Designing a minibinder for a Colletotrichum acetyltransferase

How can a small protein satisfy backbone hydrogen bonds, cover nonpolar side chains and accommodate charges of both signs, all on one surface? That is the problem posed by this site on an acetyltransferase from Colletotrichum.

The target sequence, possibly one domain of the protein, is: MPTSSALILKPATLEDVPALTEVWFAAFAHDPEISRLWPDTPRVRAWWDDANRGDILGKPFQRFVKVVDPGAADARGRPRIAAWAKWDTSMPAERGRRYPSWCEDMPAEVCDAFIGKEEKERGRVMGDEAHYCELPLHPVRVAC

The starting binder, 63 residues long, is: MRYYWLELAIQERDGDAAGLRAVVTDDDGELTISNVGISNPELSESVEELFEIARRSHPEIVR

Predicted starting complex, target first:
């Protein structure tokens, strides 16, 4: 029986998207804040599929990778995806909107606030707001 | 020094699963994780193992 050392890192593709969504919901089902923002409904699953497809096809600064377990199969008979990751190297100016418009099942105002908080903290850690400009953040900051 | 946004989801064979949303700092191959939006689930060892696999493959090779 294979161990974790038998796992294989590969690029993720469009064919993987439904499996990526399945793993994502499994990973976050017990987080009450995330589950409120992305409830597990058919509409939100379809939204995630579309978001990840759009990122794979249209965002070259995002790299999707999967870790495959060849010793096990998923529900569709494909090799089990033990993990997947989205890596993003973009600066704020180049990445645009991180997610497509929320679907009907998502609480739009709360989702906007959550993502806004994440983007602010992301910018703070990367040093892109305080280090380059001592002024408060606003649209002109991008031109500093 | 380089920075990445990381969204990571894992699921073990038994169905147990975890996720991470974080900023990763890459200082000459030394990676540091700063969790910015989501507390880690209880599978920290599995997250570390899969992160190590990704570290060995270096994300920029895919680019």
């Amino acid at each position: 029986m294979p161990t974790s050392s038998a796992l294989i890192l590969k690029p993720a593709t469009l064919e993987d998207v439904p499996a990526l969504t399945e793993v994502w919901f499994a990973a976050f089902a017990h987080d009450p804040e995330i589950s409120r923002l992305w409830p597990d409904t058919p509409r939100v699953r379809a939204w995630w599929d579309d978001a990840n497809r759009g990122d794979i096809l249209g965002k070259p600064f995002q790299r999707f990778v999967k870790v495959v377990d060849p010793g096990a199969a998923d529900a569709r008979g494909r090799p089990r995806i033990a993990a997947w990751a989205k890596w993003d190297t973009s600066m704020p100016a180049e990445r645009g909107r991180r997610y497509p418009s929320w679907c009907e099942d998502m609480p739009a105002e709360v989702c906007d606030a959550f993502i806004g908080k994440e983007e602010k903290e992301r910018g703070r850690v990367m040093g892109d707001e305080a280090h380059y400009c001592e002024l408060p953040l606003h649209p002109v900051r991008v031109a500093c | 020094m380089r920075y990445y946004w990381l969204e990571l989801a894992i699921q073990e064979r038994d169905g147990d699963a975890a996720g991470l949303r974080a900023v990763v700092t890459d200082d000459d191959g030394e990676l540091t994780i700063s969790n910015v939006g989501i507390s880690n689930p209880e599978l920290s060892e599995s997250v570390e193992e899969l992160f190590e696999i990704a570290r060995r493959s270096h994300p920029e090779i895919v680019r």

All structures and binding outcomes here come from computation, and none has been measured. Each variant mutates the current lead, initially the starting binder, and its mutations carry forward only if it takes over as lead.

What happens on changing arginine 13 to glutamate? Predicted binding is about the same. This loop residue trades a salt bridge with target Asp69 for a like-charge pairing, but sheds a like-charge pairing with target Arg80. The effects may cancel.

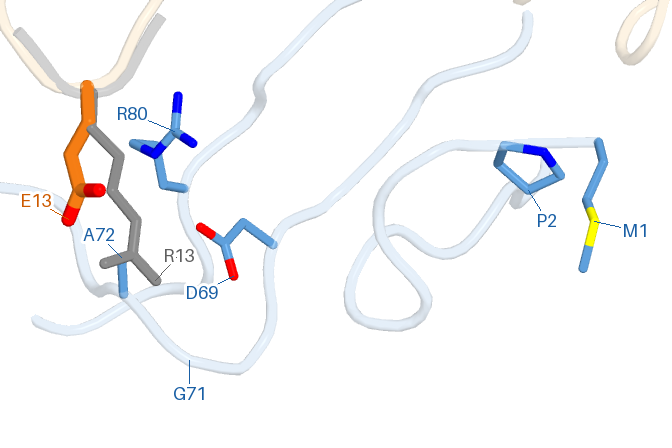
Arginine 13 to glutamate, with the old side chain gray, the new one orange and target residues, including Asp69 and Arg80, blue. Throughout, dashed lines are the polar contacts of just the one model drawn; only those that persist from model to model count as bonds in the text.

How does arginine 63 to tyrosine fare? The calculation is essentially indifferent. The binder's terminal residue goes from grazing the target's own Arg63 to resting against it, without evident benefit.

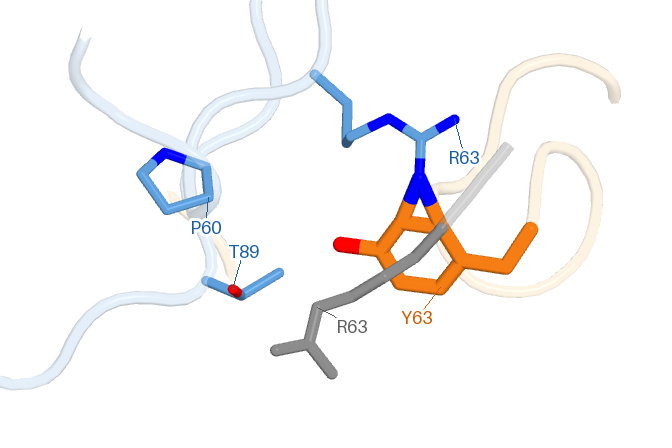
Arginine 63 to tyrosine, with target Pro60, Arg63 and Thr89.

What about tyrosine 3 to asparagine, glutamate 7 to lysine, alanine 9 to valine and glycine 19 to glutamine? The predicted loss is large, and the binder cannot be placed reliably. In the lead, Tyr3 lies against target Met126 and Glu7 pairs with target Lys86. Lysine could repel that partner, but no mutation is isolated.

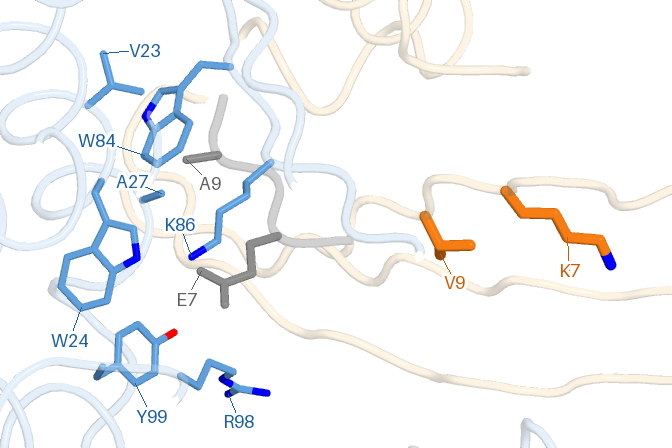
Glutamate 7 to lysine and alanine 9 to valine, overlaid on the earlier pose, with target Val23, Trp84 and Lys86.

What follows from glutamate 7 to methionine, alanine 17 to lysine, arginine 21 to glutamine and arginine 63 to histidine? The modelled interaction gets weaker. The pose shifts and binder Met7 meets target Trp24, Phe28 and Trp84, but positions 7 and 21 lose their salt bridges to target Lys86 and Glu118 and their hydrogen bonds to target Tyr99. The new packing may not repay those losses.

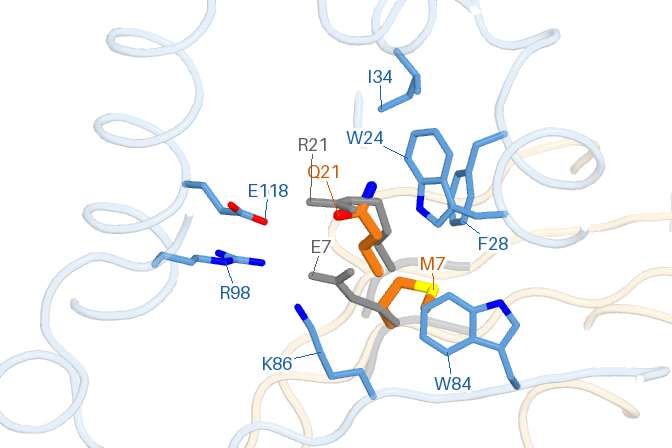
Glutamate 7 to methionine and arginine 21 to glutamine, with target Trp24, Phe28, Lys86 and Glu118.

What does alanine 17 to proline do? It is predicted to destabilize the complex. This second-strand residue keeps contact with target Ala26 but leaves Ala27. Proline's constrained backbone may fit poorly here.

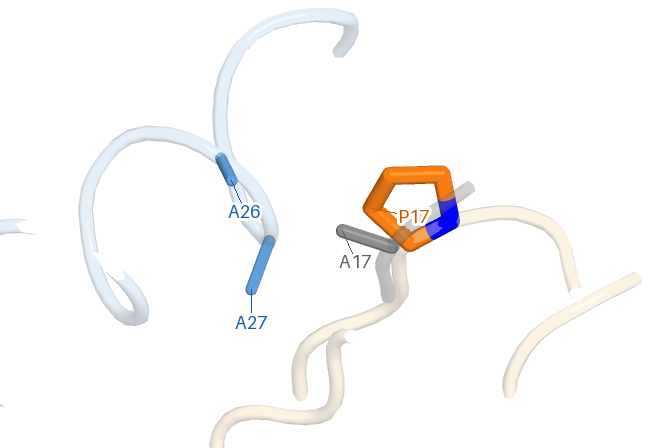
Alanine 17 to proline, with target Ala26 and Ala27.

How do isoleucine 10 to leucine, glutamate 12 to aspartate, serine 34 to tyrosine and glutamate 60 to methionine fare together? They are favored by the calculation, and this variant becomes the current lead. In a shifted pose, Tyr34 on the binder's third strand reaches target Val125 and Tyr132, where serine had no lasting contact. The other three positions show no change in contacts, making the ring a plausible but unproven contributor.

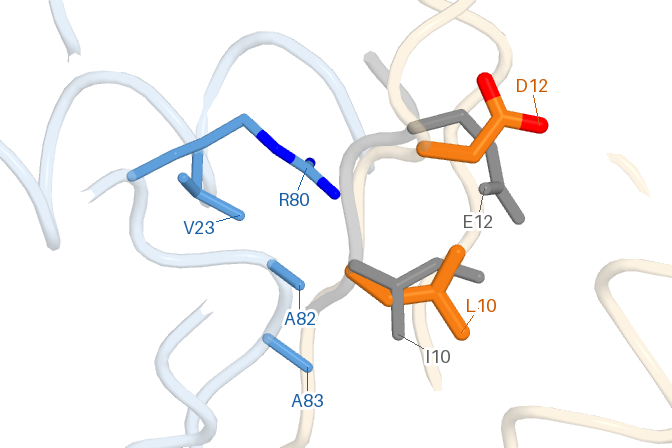
Isoleucine 10 to leucine and glutamate 12 to aspartate, with target Arg80 and Ala83.

What about leucine 8 to isoleucine? It is predicted to boost binding and is kept. Either side chain sits against target Ala85, but binder Ala9 now packs against target Trp84, and binder Ile53 against target Val67. Isoleucine branches near the backbone and suits strands, so it may steady the first strand.

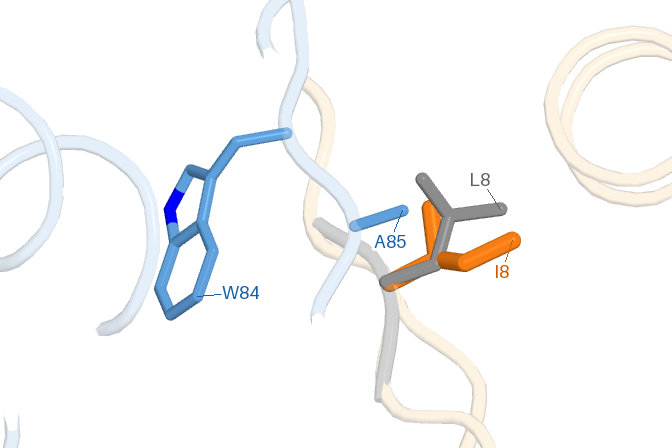
Leucine 8 to isoleucine, with target Trp84 and Ala85.

What does asparagine 35 to proline do? The modelled interaction gets stronger, and proline joins the current lead. Asparagine has no persistent target contact, and proline only brushes target Leu135, Leu137, His138 and Pro139. Such light contacts explain little, though proline may fix a useful backbone shape.

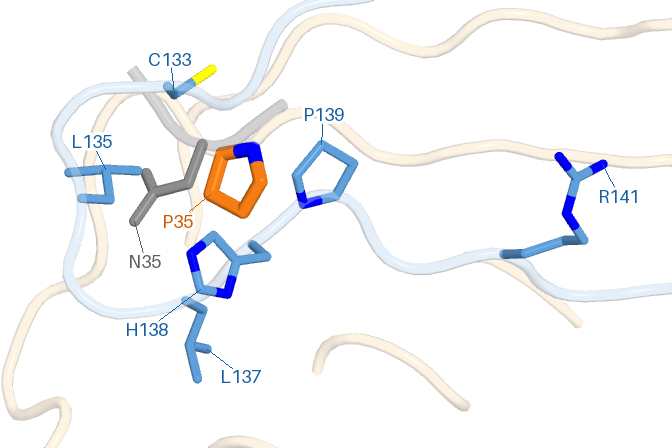
Asparagine 35 to proline, with target Leu135, Leu137, His138 and Pro139.

How does leucine 31 to glutamine fare? It is strongly disfavored by the calculation. This third-strand residue keeps its backbone hydrogen bond to target Val142, but its packing moves from that valine to target Cys144. A polar amide probably replaces leucine's nonpolar contact poorly.

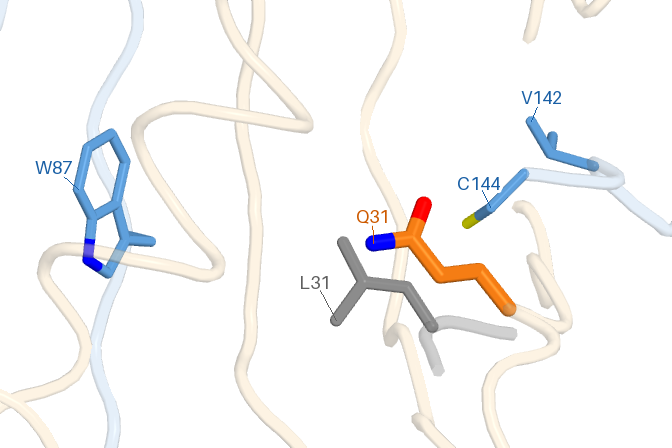
Leucine 31 to glutamine, with target Trp87, Val142 and Cys144.

What comes of alanine 9 to proline, arginine 21 to histidine, leucine 31 to methionine and tyrosine 34 to phenylalanine? The result is a large predicted loss. Binder His21 lacks arginine's links to target Tyr99 and Glu118, and binder Met31 packs against target Cys144 instead of Val142. Proline also removes a backbone NH from the first strand, although one hydrogen bond to target Trp84 survives. Any of these could contribute.

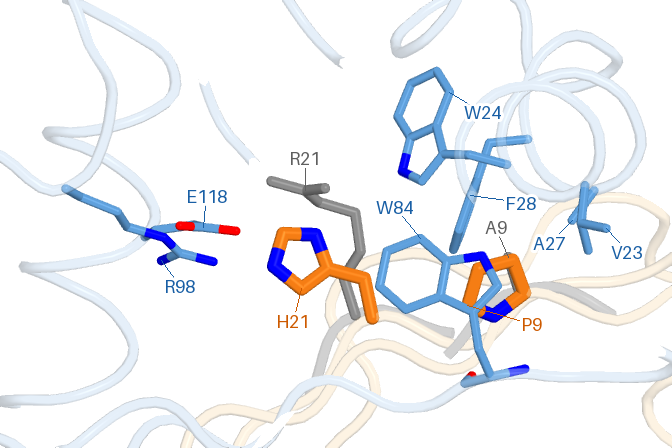
Alanine 9 to proline and arginine 21 to histidine, with target Phe28, Trp84 and Glu118.

What is the effect of arginine 56 to valine? Modelled binding hardly changes. This helix position loses a hydrogen bond to the backbone of target Leu7 but still touches target Leu9, suggesting that the bond is dispensable.

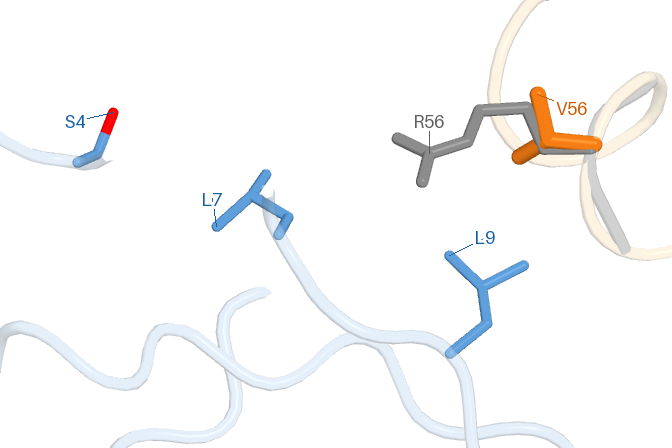
Arginine 56 to valine, with target Ser4, Leu7 and Leu9.

And isoleucine 38 to glutamine? It is predicted to diminish binding. Isoleucine, on the third strand, rests against target Leu137, whereas glutamine only skims target Asp31. Binder Ser39 also exchanges target Ala27 and Phe28 for Asp31. Lost nonpolar packing is a likely cost.

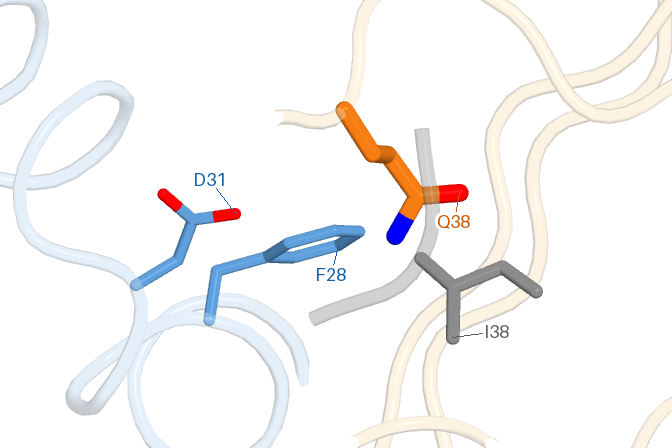
Isoleucine 38 to glutamine, with the old binder overlaid on the new pose, beside target Phe28 and Asp31.

What about leucine 10 to isoleucine, isoleucine 33 to leucine, isoleucine 53 to leucine and histidine 58 to leucine? The modelled interaction gets much weaker. Position 53 in the binder's helix loosens its contact with target Val67, while the other three keep their partners. Binder Glu7 also loses its links to target Arg98 and Tyr99. The contacts do not clearly explain so large a drop.

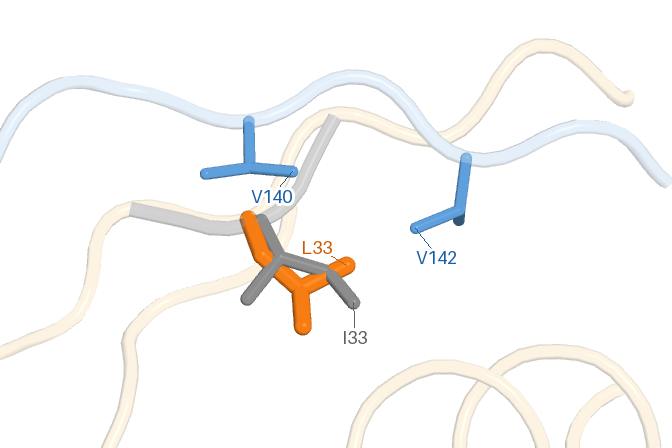
Isoleucine 33 to leucine, with target Val140 and Val142.

What does glutamate 30 to glycine do? Predicted binding stays about level. The third strand gives up a salt bridge with target Arg141, so that pair appears to add little.

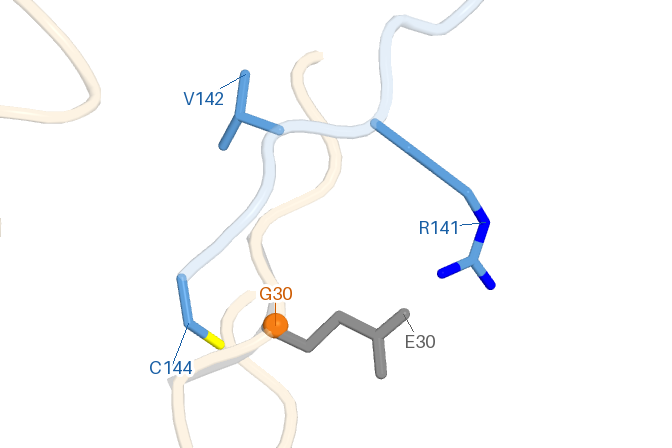
Glutamate 30 to glycine, with target Arg141, Val142 and Cys144.

How about leucine 31 to lysine? It is predicted to destabilize the complex greatly. The pose shifts, and both the packing and the backbone hydrogen bond with target Val142 disappear. Like glutamine, lysine seems too polar for this spot.

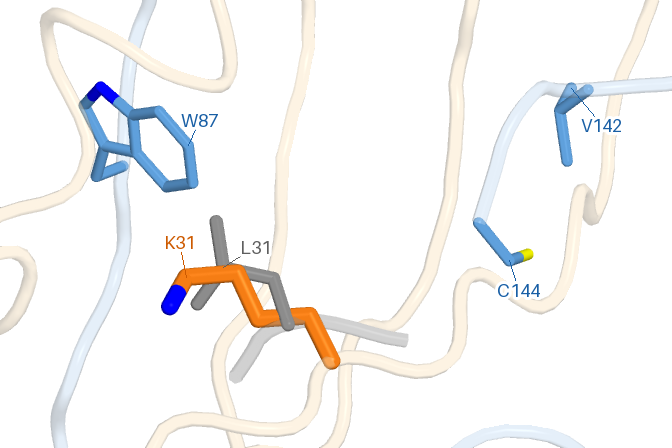
Leucine 31 to lysine, with target Trp87, Val142 and Cys144.

What follows from leucine 6 to methionine, tyrosine 34 to alanine, valine 36 to tyrosine and methionine 60 to glutamate? The combination is disfavored by the calculation. In the current lead, Tyr34 covers target Val125, Ala130 and Pro139, and Met60 covers target Leu9, Lys10, Pro11 and Val65. Both patches are lost, which probably outweighs a new hydrogen bond from binder Tyr36 to target Glu118.

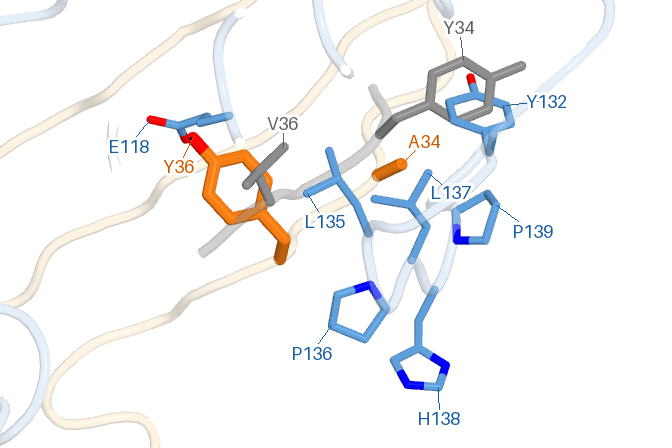
Tyrosine 34 to alanine and valine 36 to tyrosine, with target Glu118, Tyr132 and Pro139.

How do tyrosine 4 to leucine, leucine 6 to glutamate, glutamate 7 to aspartate and leucine 31 to glutamine fare? They are predicted to diminish binding sharply. In a shifted pose, binder Glu6 forms salt bridges with target Arg98 and Arg122, but binder positions 4 and 6 leave target Trp87 and position 31 leaves target Val142. The leucine 31 mutation already gives a large predicted loss alone, so the others' share is unclear.

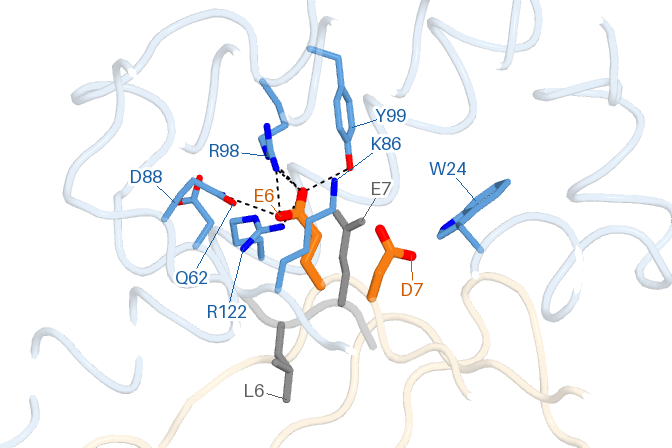
Glutamate 7 to aspartate and leucine 6 to glutamate, with target Lys86, Arg98, Tyr99 and Arg122.

What comes of glutamate 7 to aspartate, leucine 31 to histidine, arginine 55 to lysine and methionine 60 to proline? They bring a predicted loss. The binder's shorter Asp7 misses target Arg98 and Tyr99, its His31 keeps only the backbone bond to target Val142, and its Pro60 abandons methionine's patch. The cause may be shared among them.

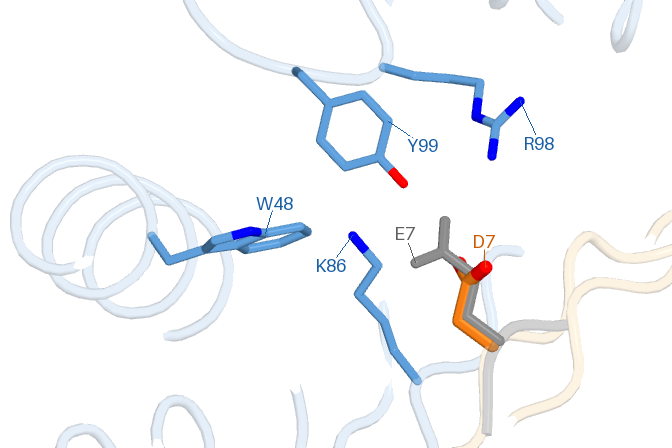
Glutamate 7 to aspartate, with target Lys86, Arg98 and Tyr99.

The best design overall carries isoleucine 10 to leucine, glutamate 12 to aspartate, serine 34 to tyrosine, glutamate 60 to methionine, leucine 8 to isoleucine and asparagine 35 to proline. It shows a large predicted gain over the start, and its interface is modelled with confidence.

Its sequence is: MRYYWLEIALQDRDGDAAGLRAVVTDDDGELTIYPVGISNPELSESVEELFEIARRSHPMIVR

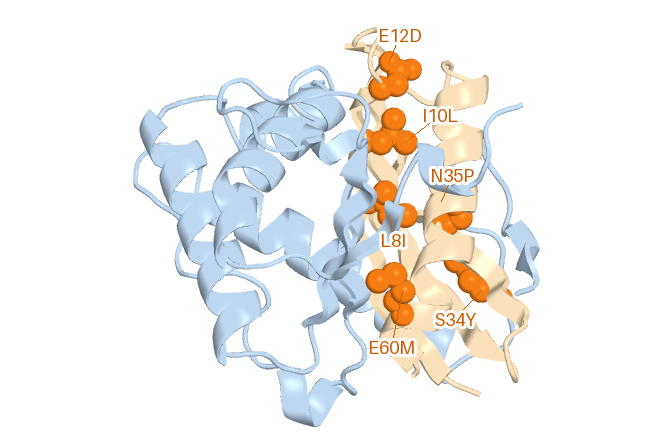
The whole final complex, with the target pale blue, the binder pale orange and side chains that differ from the start as orange spheres.

What does this target want from a binder? The predictions favor backbone pairing along two stretches: binder positions 5, 7, 9 and 11 with target Asp88, Lys86, Trp84 and Ala82, and binder positions 31 and 33 with target Val142 and Val140. On that frame, single mutations support nonpolar Leu31 and Ile38, branched Ile8, rigid Pro35 and alanine over proline at position 17.

Evidence from combined mutations is less direct, but it points to an aromatic ring at binder position 34, a long nonpolar side chain at 60, and the charged Glu7 and Arg21 facing target Arg98, Tyr99 and Glu118. The salt bridges at binder positions 13 and 30 appear replaceable. Above all, the predictions favor keeping polar side chains out of binder positions 31 and 38, and avoiding trades of nonpolar packing for extra polar contacts.